# Design review: an antibody Fv against NapD

The target is the periplasmic nitrate reductase chaperone NapD from Flavobacteriaceae.

Target sequence: MPIISYLAHPQDGKKESLINEISQLSNCEVIPAENKDLLIVVTDTNNKEEDEQLKEKIEALDSLKLLAMVSGFDTPKNN

Starting Fv, with heavy (HC) and light (LC) chains each numbered sequentially: VH: EVTLKESGPALVKPTQTLTLTCTFSGFSLTTPSLGVGWIRQPPGKALEWLANIKFDDFKSYNPSLKNRLTISKDTSKNQVVLTMTNMDPVDTATYYCARSKITSLDVWGQGTMVTVSS VL: DIQMTQSPSSLSASVGDRVTITCLASEDREYGLAWYQQKPGKAPKLLIYAADTLQSGVPSRFSGSGSGTDYTLTISSLQPEDFATYYCQQRGDYSWTFGGGTKVEIK

Predicted starting complex, target first:
Amino acid sequence: MPIISYLAHPQDGKKESLINEISQLSNCEVIPAENKDLLIVVTDTNNKEEDEQLKEKIEALDSLKLLAMVSGFDTPKNN
Amino acid sequence: EVTLKESGPALVKPTQTLTLTCTFSGFSLTTPSLGVGWIRQPPGKALEWLANIKFDDFKSYNPSLKNRLTISKDTSKNQVVLTMTNMDPVDTATYYCARSKITSLDVWGQGTMVTVSS
Amino acid sequence: DIQMTQSPSSLSASVGDRVTITCLASEDREYGLAWYQQKPGKAPKLLIYAADTLQSGVPSRFSGSGSGTDYTLTISSLQPEDFATYYCQQRGDYSWTFGGGTKVEIK
């Protein structure tokens, strides 16, 4: 499950704070949505354990209102 | 300024092993989420991804070539090395290294032409 | 493995034309798609990442769109410096797969 995409909804007035908080995390790329109170977050971890730990770190951020998964991949076992 | 540069032989004989070195500056593989990938392009043909190595030493390879490829890094020297065994004339191509982020290859080296010929 | 089908393989256009290039991915990796421009004798240059996010320094006439498995690069008004070959690339979990390329030539 190395590549997962989320929509991160900041608390009211906390978009910039949330960008800064997520940007400090390892294995995250944050892409602010232009003209919206919304961030796209893409995570790249090496295994399910790391993915779950990273998701928990993001979910614990004070500036975050809601984290919604947009896409997630179980790796096909043929690679 | 982020730069990458490929170095290695311009000419390799069939069956020999190719070793390419990517030397980069302006970033370090101690930075989380960064990596370096190798891509080749035969003359007049499409880009083909070969391998990638991440800051934490996680390696990935093109499945069709994985038994011929080895990628490694020396973080202290800002170098990534690709080794490709059993070279054949069809492997004649320009070889690029590029910095990888999570969703893109955002900075590329200029490429080095490798010709495989008797 | 992600398979990428890029179309057309080549096209001819005039300066000022609207140009559309399509990539079909075998899997839905919505924010894992990027577009590159390559001029003859030069390394590829990143144009768009995460399907629709413009790389810094890229002119606004370039745009990316699409979702699921269908993605499009659009050049709203083709300029002389835009005659090049364009590649899509999809990030899988452990792979980086390029499309076959689209050569944009002067009509």

All structures and binding effects described here are predicted by computation, and none has been measured in a laboratory.

## Trial 1: LC E27M

I'd call LC E27M neutral for predicted binding. LC Glu27, in CDR-L1, has no stable partner on the target, while methionine reaches target Pro76. The new nonpolar contact brings no evident benefit, and the starting design remains the incumbent.

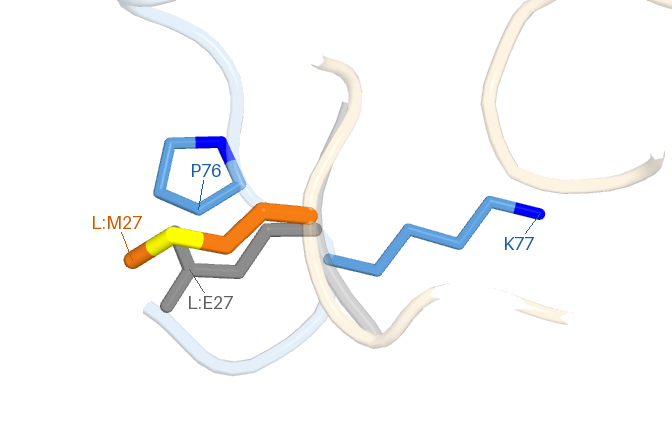
LC E27M beside target Pro76 and Lys77, with the old side chain gray, the new one orange and target residues blue. Only one of the repeated predictions is pictured each time, with dashes for its possible hydrogen bonds; only those that persist from model to model count as bonds in the text.

## Trial 2: HC I102D and LC R29K

HC I102D with LC R29K is worth a look, because it greatly impairs predicted binding. HC Ile102, in CDR-H3, lies against target Asn27, Cys28, Glu29, Val42 and Asp44, and LC Arg29 meets target Phe73. The variant cannot be placed reliably. Putting aspartate between acidic residues is a plausible cause, though the LC mutation may contribute. Neither is kept.

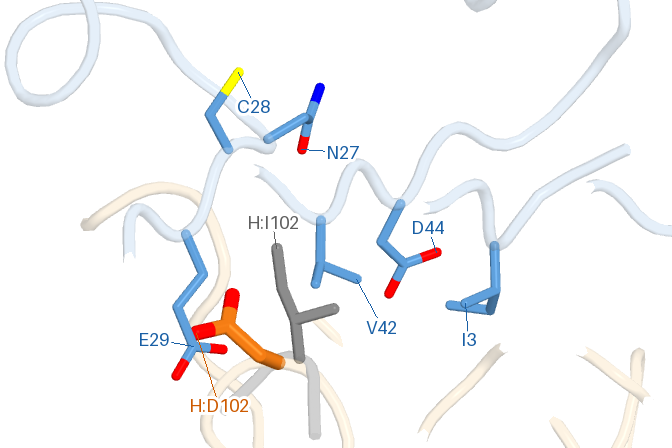
HC I102D, overlaid on the incumbent's pose, among target Ile3, Glu29, Val42 and Asp44.

## Trial 3: HC S33H and LC D93H

The change is HC S33H with LC D93H, and the predicted hold on the target is looser. In the incumbent, HC Ser33 in CDR-H1 hydrogen-bonds to the backbone of target Asn27, and LC Asp93 in CDR-L3 rests against target Pro2. The variant's binding position is uncertain. Either ring may be too bulky for its site, and both mutations are dropped.

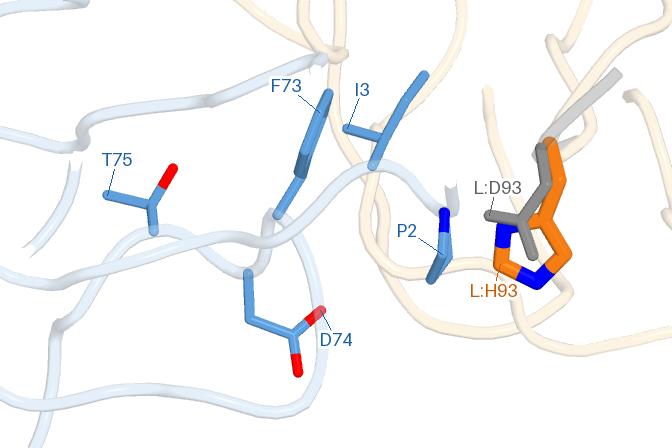
LC D93H with target Pro2, Ile3, Phe73, Asp74 and Thr75.

## Trial 4: HC F55A

HC F55A has essentially no effect on predicted binding. Removing this CDR-H2 ring ends its contact with target Asn27. Elsewhere, HC Thr103 loses its backbone hydrogen bond to target Glu29, and HC Ile102 picks up target Thr43. The ring appears dispensable, but with nothing gained overall the incumbent stands.

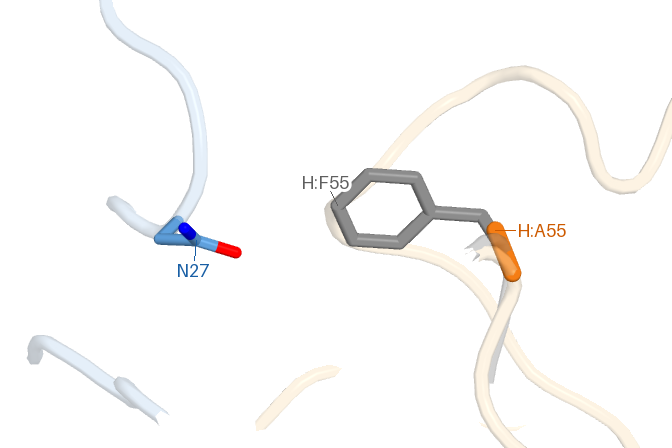
HC F55A next to target Asn27.

## Trial 5: HC F55W and LC Y31H

I'd call HC F55W with LC Y31H a loser for predicted binding. HC Phe55 touches target Asn27, while LC Tyr31 in CDR-L1 covers target Ser5, Ile40 and Val70. No dependable complex emerges for the variant. The smaller, more polar histidine may cover that largely nonpolar patch poorly, or tryptophan may crowd its site. The pair is discarded.

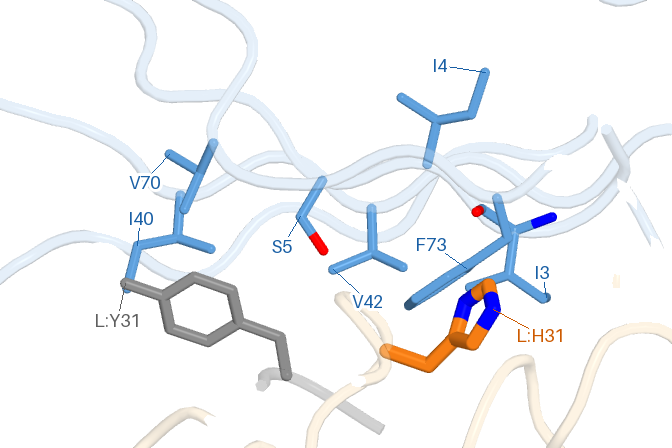
LC Y31H, superimposed on the incumbent's pose, near target Ser5, Ile40 and Val70.

## Trial 6: HC F58Y

HC F58Y is of interest because it hardly moves predicted binding. Either ring at this CDR-H2 position leans on target Asn46, and the added hydroxyl finds no hydrogen bond to the target. LC Asp93 gains a contact with target Met1 to little effect, so the incumbent is unchanged.

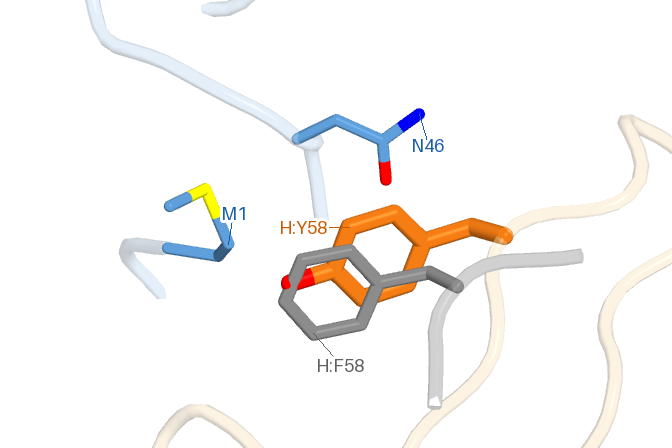
HC F58Y with target Met1 and Asn46.

## Trial 7: HC F58N and HC T103V

The change is HC F58N with HC T103V, and the predicted hold is tighter. HC Asn58 only grazes target Asn46, where phenylalanine made fuller contact. In CDR-H3, HC Val103 stays against target Val42 but gives up threonine's side-chain and backbone hydrogen bonds to target Glu29.

HC Lys101 now lies against that glutamate, and HC Ile102 trades target Asn27 for Ile3 and Thr43. A more nonpolar loop may settle better on the target's strands, although neither mutation is tested alone. Both enter the new incumbent.

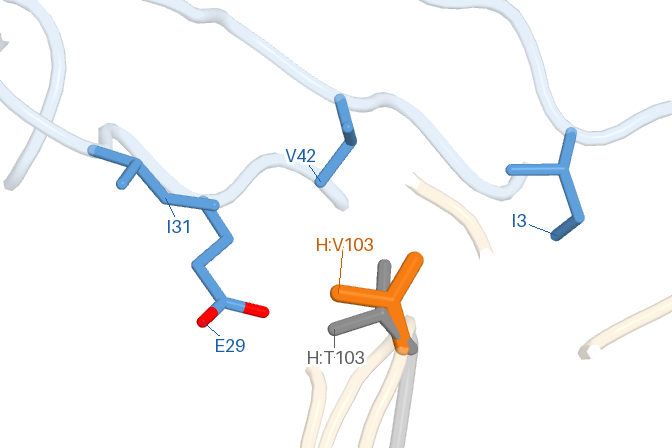
HC T103V among target Ile3, Glu29, Ile31 and Val42.

## Trial 8: LC A50V and LC G92S

LC A50V with LC G92S weakens predicted binding. LC Ala50 in CDR-L2 scarcely reaches target Ile31, whereas valine engages both Ile31 and Ile40. LC position 92 just brushes target Ile3 before and after. Meanwhile, HC Val103 loses target Val42, so added LC bulk may disturb the seating of CDR-H3. The incumbent stays.

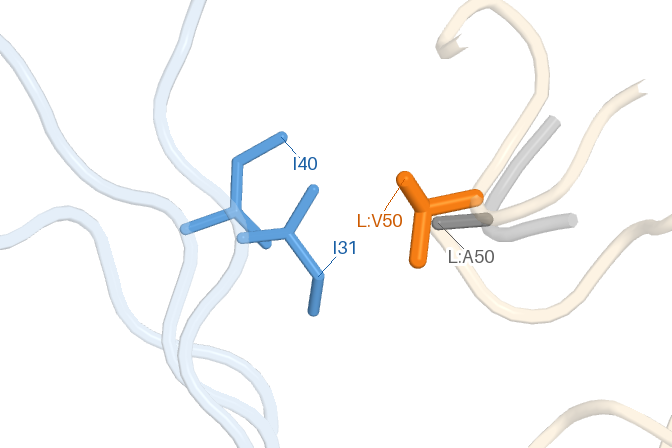
LC A50V facing target Ile31 and Ile40.

## Trial 9: HC K54A and LC G92L

I'd call HC K54A with LC G92L a loser for predicted binding, by a wide margin. Alanine cannot make the salt bridge from HC Lys54 in CDR-H2 to target Asp44. Leucine adds bulk in CDR-L3, where LC Gly92 skims target Ile3. Lost charge pairing and crowding are both plausible, but the variant has no trustworthy placement to check them against. Neither mutation is retained.

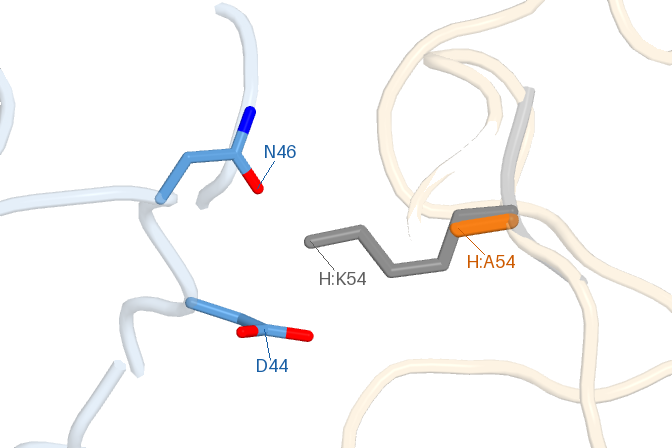
HC K54A, overlaid on the incumbent's pose, beside target Asp44 and Asn46.

## Trial 10: HC S100A and LC T53V

HC S100A with LC T53V deserves a look, because it improves predicted binding. HC position 100 in CDR-H3 has no lasting target contact with either side chain. In CDR-L2, LC Thr53 touches target Ile31, while valine meets target Pro32, a suitably nonpolar partner.

LC Ala50 takes over from LC Tyr49 against target Ile31. However, LC Glu30 loses a backbone hydrogen bond to target Ser5, and LC Asp52 approaches the like charge of target Glu34. These mixed contacts do not clearly explain the gain. Both mutations are carried forward.

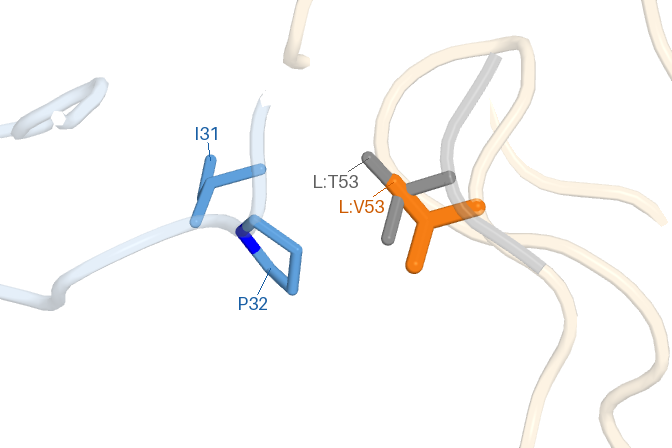
LC T53V with target Ile31 and Pro32.

## Trial 11: LC Y49N and LC D93R

The change is LC Y49N with LC D93R, and the predicted hold is much looser. At LC framework position 49, a faint contact with target Pro32 becomes faint contact with Glu29 and Ile31. LC Asp93 touches target Pro2 and hydrogen-bonds to the Ile3 backbone, whereas arginine bonds to the backbone of target Asp74.

The binder shifts, gaining contacts with target Val70 and Pro76 while CDR-H2 loses links to target Asn27 and Asn46. The long arginine may favor this poorer seating, though its effect is not isolated. The pair is rejected.

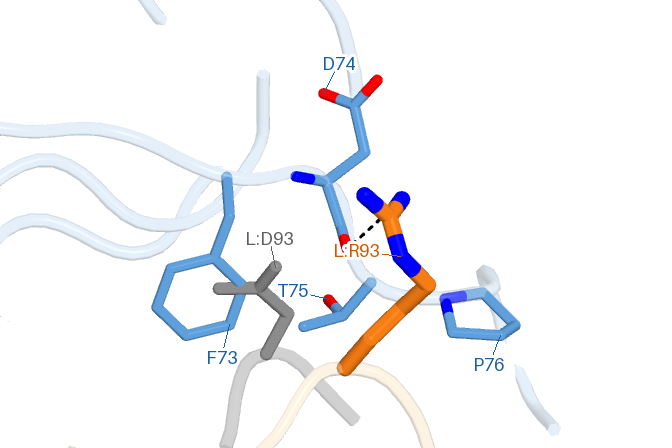
LC D93R, with the incumbent laid onto the new pose, near target Phe73, Asp74, Thr75 and Pro76.

## Trial 12: HC K101N and LC V53F

HC K101N with LC V53F sharply weakens predicted binding. HC Lys101 forms a salt bridge with target Glu29, which neutral asparagine cannot replace. Phenylalanine may also be too large where LC Val53 meets target Pro32. The variant's position is unresolved, so both explanations are inferences. The incumbent holds.

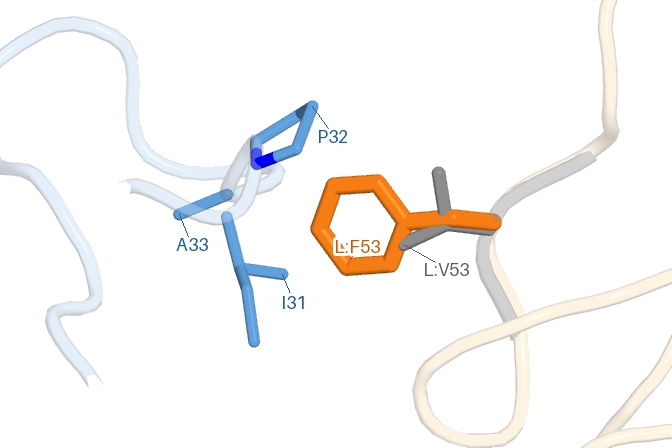
LC V53F, superimposed on the incumbent's pose, beside target Ile31, Pro32 and Ala33.

## Trial 13: HC D56S and HC I102V

I'd call HC D56S with HC I102V a heavy loser for predicted binding. Serine removes the charge of HC Asp56 near target Glu50, and hydrogen-bonds to target Asn27 in place of Asn46. HC Val102 retains target Cys28, Glu29 and Val42 but no longer reaches Ile3 or Asp44.

The HC Lys101 salt bridge also disappears, as do the contacts of HC Phe55 with target Asn27 and LC Val53 with target Pro32. These modest truncations together seem to unsettle a broad area, and neither is kept.

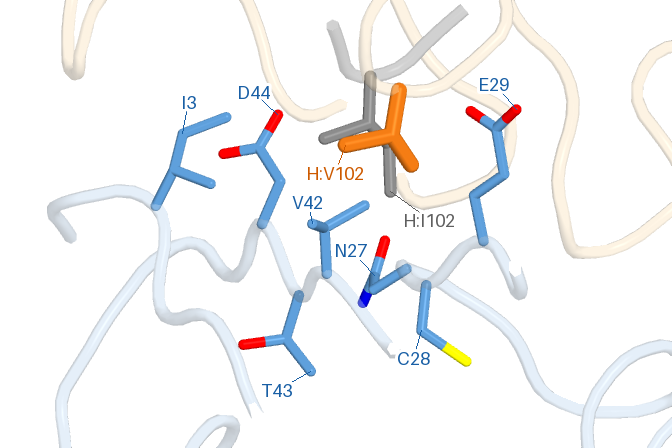
HC I102V among target Ile3, Cys28, Glu29, Val42 and Asp44.

## Trial 14: HC K54L and HC I102E

HC K54L with HC I102E merits a look, because it severely impairs predicted binding. In the incumbent, HC Lys54 pairs with the charge of target Asp44 and hydrogen-bonds to its backbone and to target Asn27. Leucine's side chain can do none of this. Glutamate brings negative charge to the HC Ile102 site, between target Glu29 and Asp44. A charge mismatch is likely, though no reliable complex is available to show it. Both mutations are dropped.

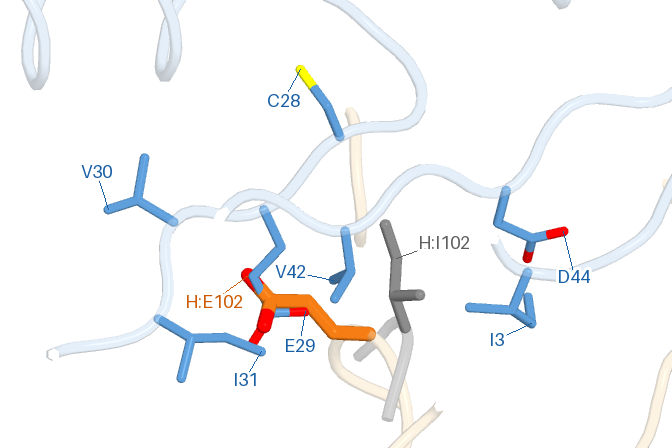
HC I102E, overlaid on the incumbent's pose, near target Ile3, Glu29, Val42 and Asp44.

## Trial 15: HC P32G

The change is HC P32G, and the predicted hold is tighter. HC Pro32 in CDR-H1 simply rests against target Ser26. Glycine uses its backbone to hydrogen-bond to target Ser26 and to the backbone of Asn27. Unlike proline, it has an amide hydrogen and wide conformational freedom, which probably let the two loops pair. This variant becomes the incumbent.

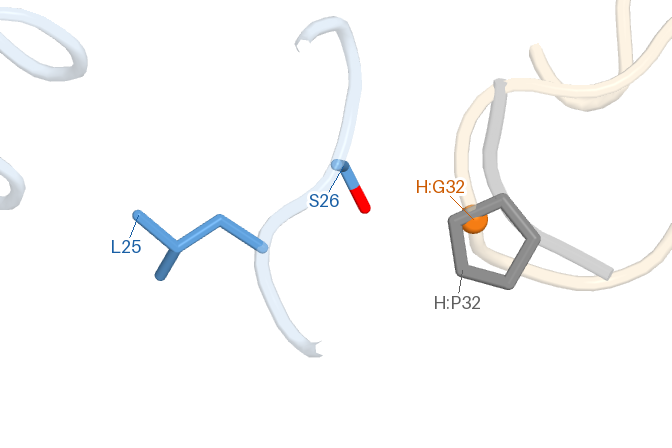
HC P32G beside target Leu25 and Ser26.

## The resulting design

The best design carries HC P32G, F58N, S100A and T103V, plus LC T53V. It is predicted to bind far better than the starting Fv, and its interface is modelled with confidence.

Final sequence: VH: EVTLKESGPALVKPTQTLTLTCTFSGFSLTTGSLGVGWIRQPPGKALEWLANIKFDDNKSYNPSLKNRLTISKDTSKNQVVLTMTNMDPVDTATYYCARAKIVSLDVWGQGTMVTVSS VL: DIQMTQSPSSLSASVGDRVTITCLASEDREYGLAWYQQKPGKAPKLLIYAADVLQSGVPSRFSGSGSGTDYTLTISSLQPEDFATYYCQQRGDYSWTFGGGTKVEIK

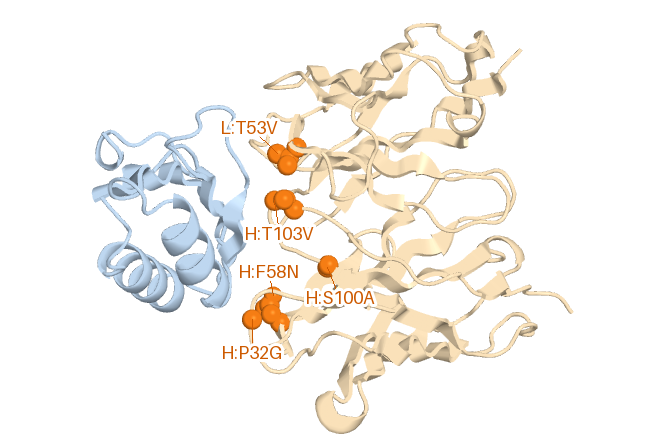
The whole final complex, with the target pale blue, the binder pale orange and side chains that differ from the start as orange spheres.

## What NapD wants from a binder

The predictions favor a hydrophobic center flanked by positive charges. HC Ile102 sits against target Ile3, Cys28 and Val42, while HC Lys101 pairs with target Glu29, and HC Lys54 and LC Arg91 pair with target Asp44. Every variant replacing that isoleucine or either lysine fares far worse, although each carries a second mutation.

Around this center, they favor hydrogen bonds from HC Gly32 and Ser33 to target Ser26 through Cys28, from HC Asp56 to target Asn46, and from LC Asp93 to the target Ile3 backbone. Nonpolar cover comes from LC Tyr31 on target Ile40, and from the compact LC Ala50 and Val53 on target Ile31 and Pro32. Aromatic rings appear optional at HC 55 and 58. Among the retained mutations, only HC P32G earns individual credit.

The predictions argue against acidic or shorter side chains at HC 102, loss of either lysine, and extra bulk at LC 50, 92 or 93, or beyond valine at LC 53. These cautions all come from paired mutations. A new peripheral contact appears to be worth little if it disturbs the hold of CDR-H2 and CDR-H3.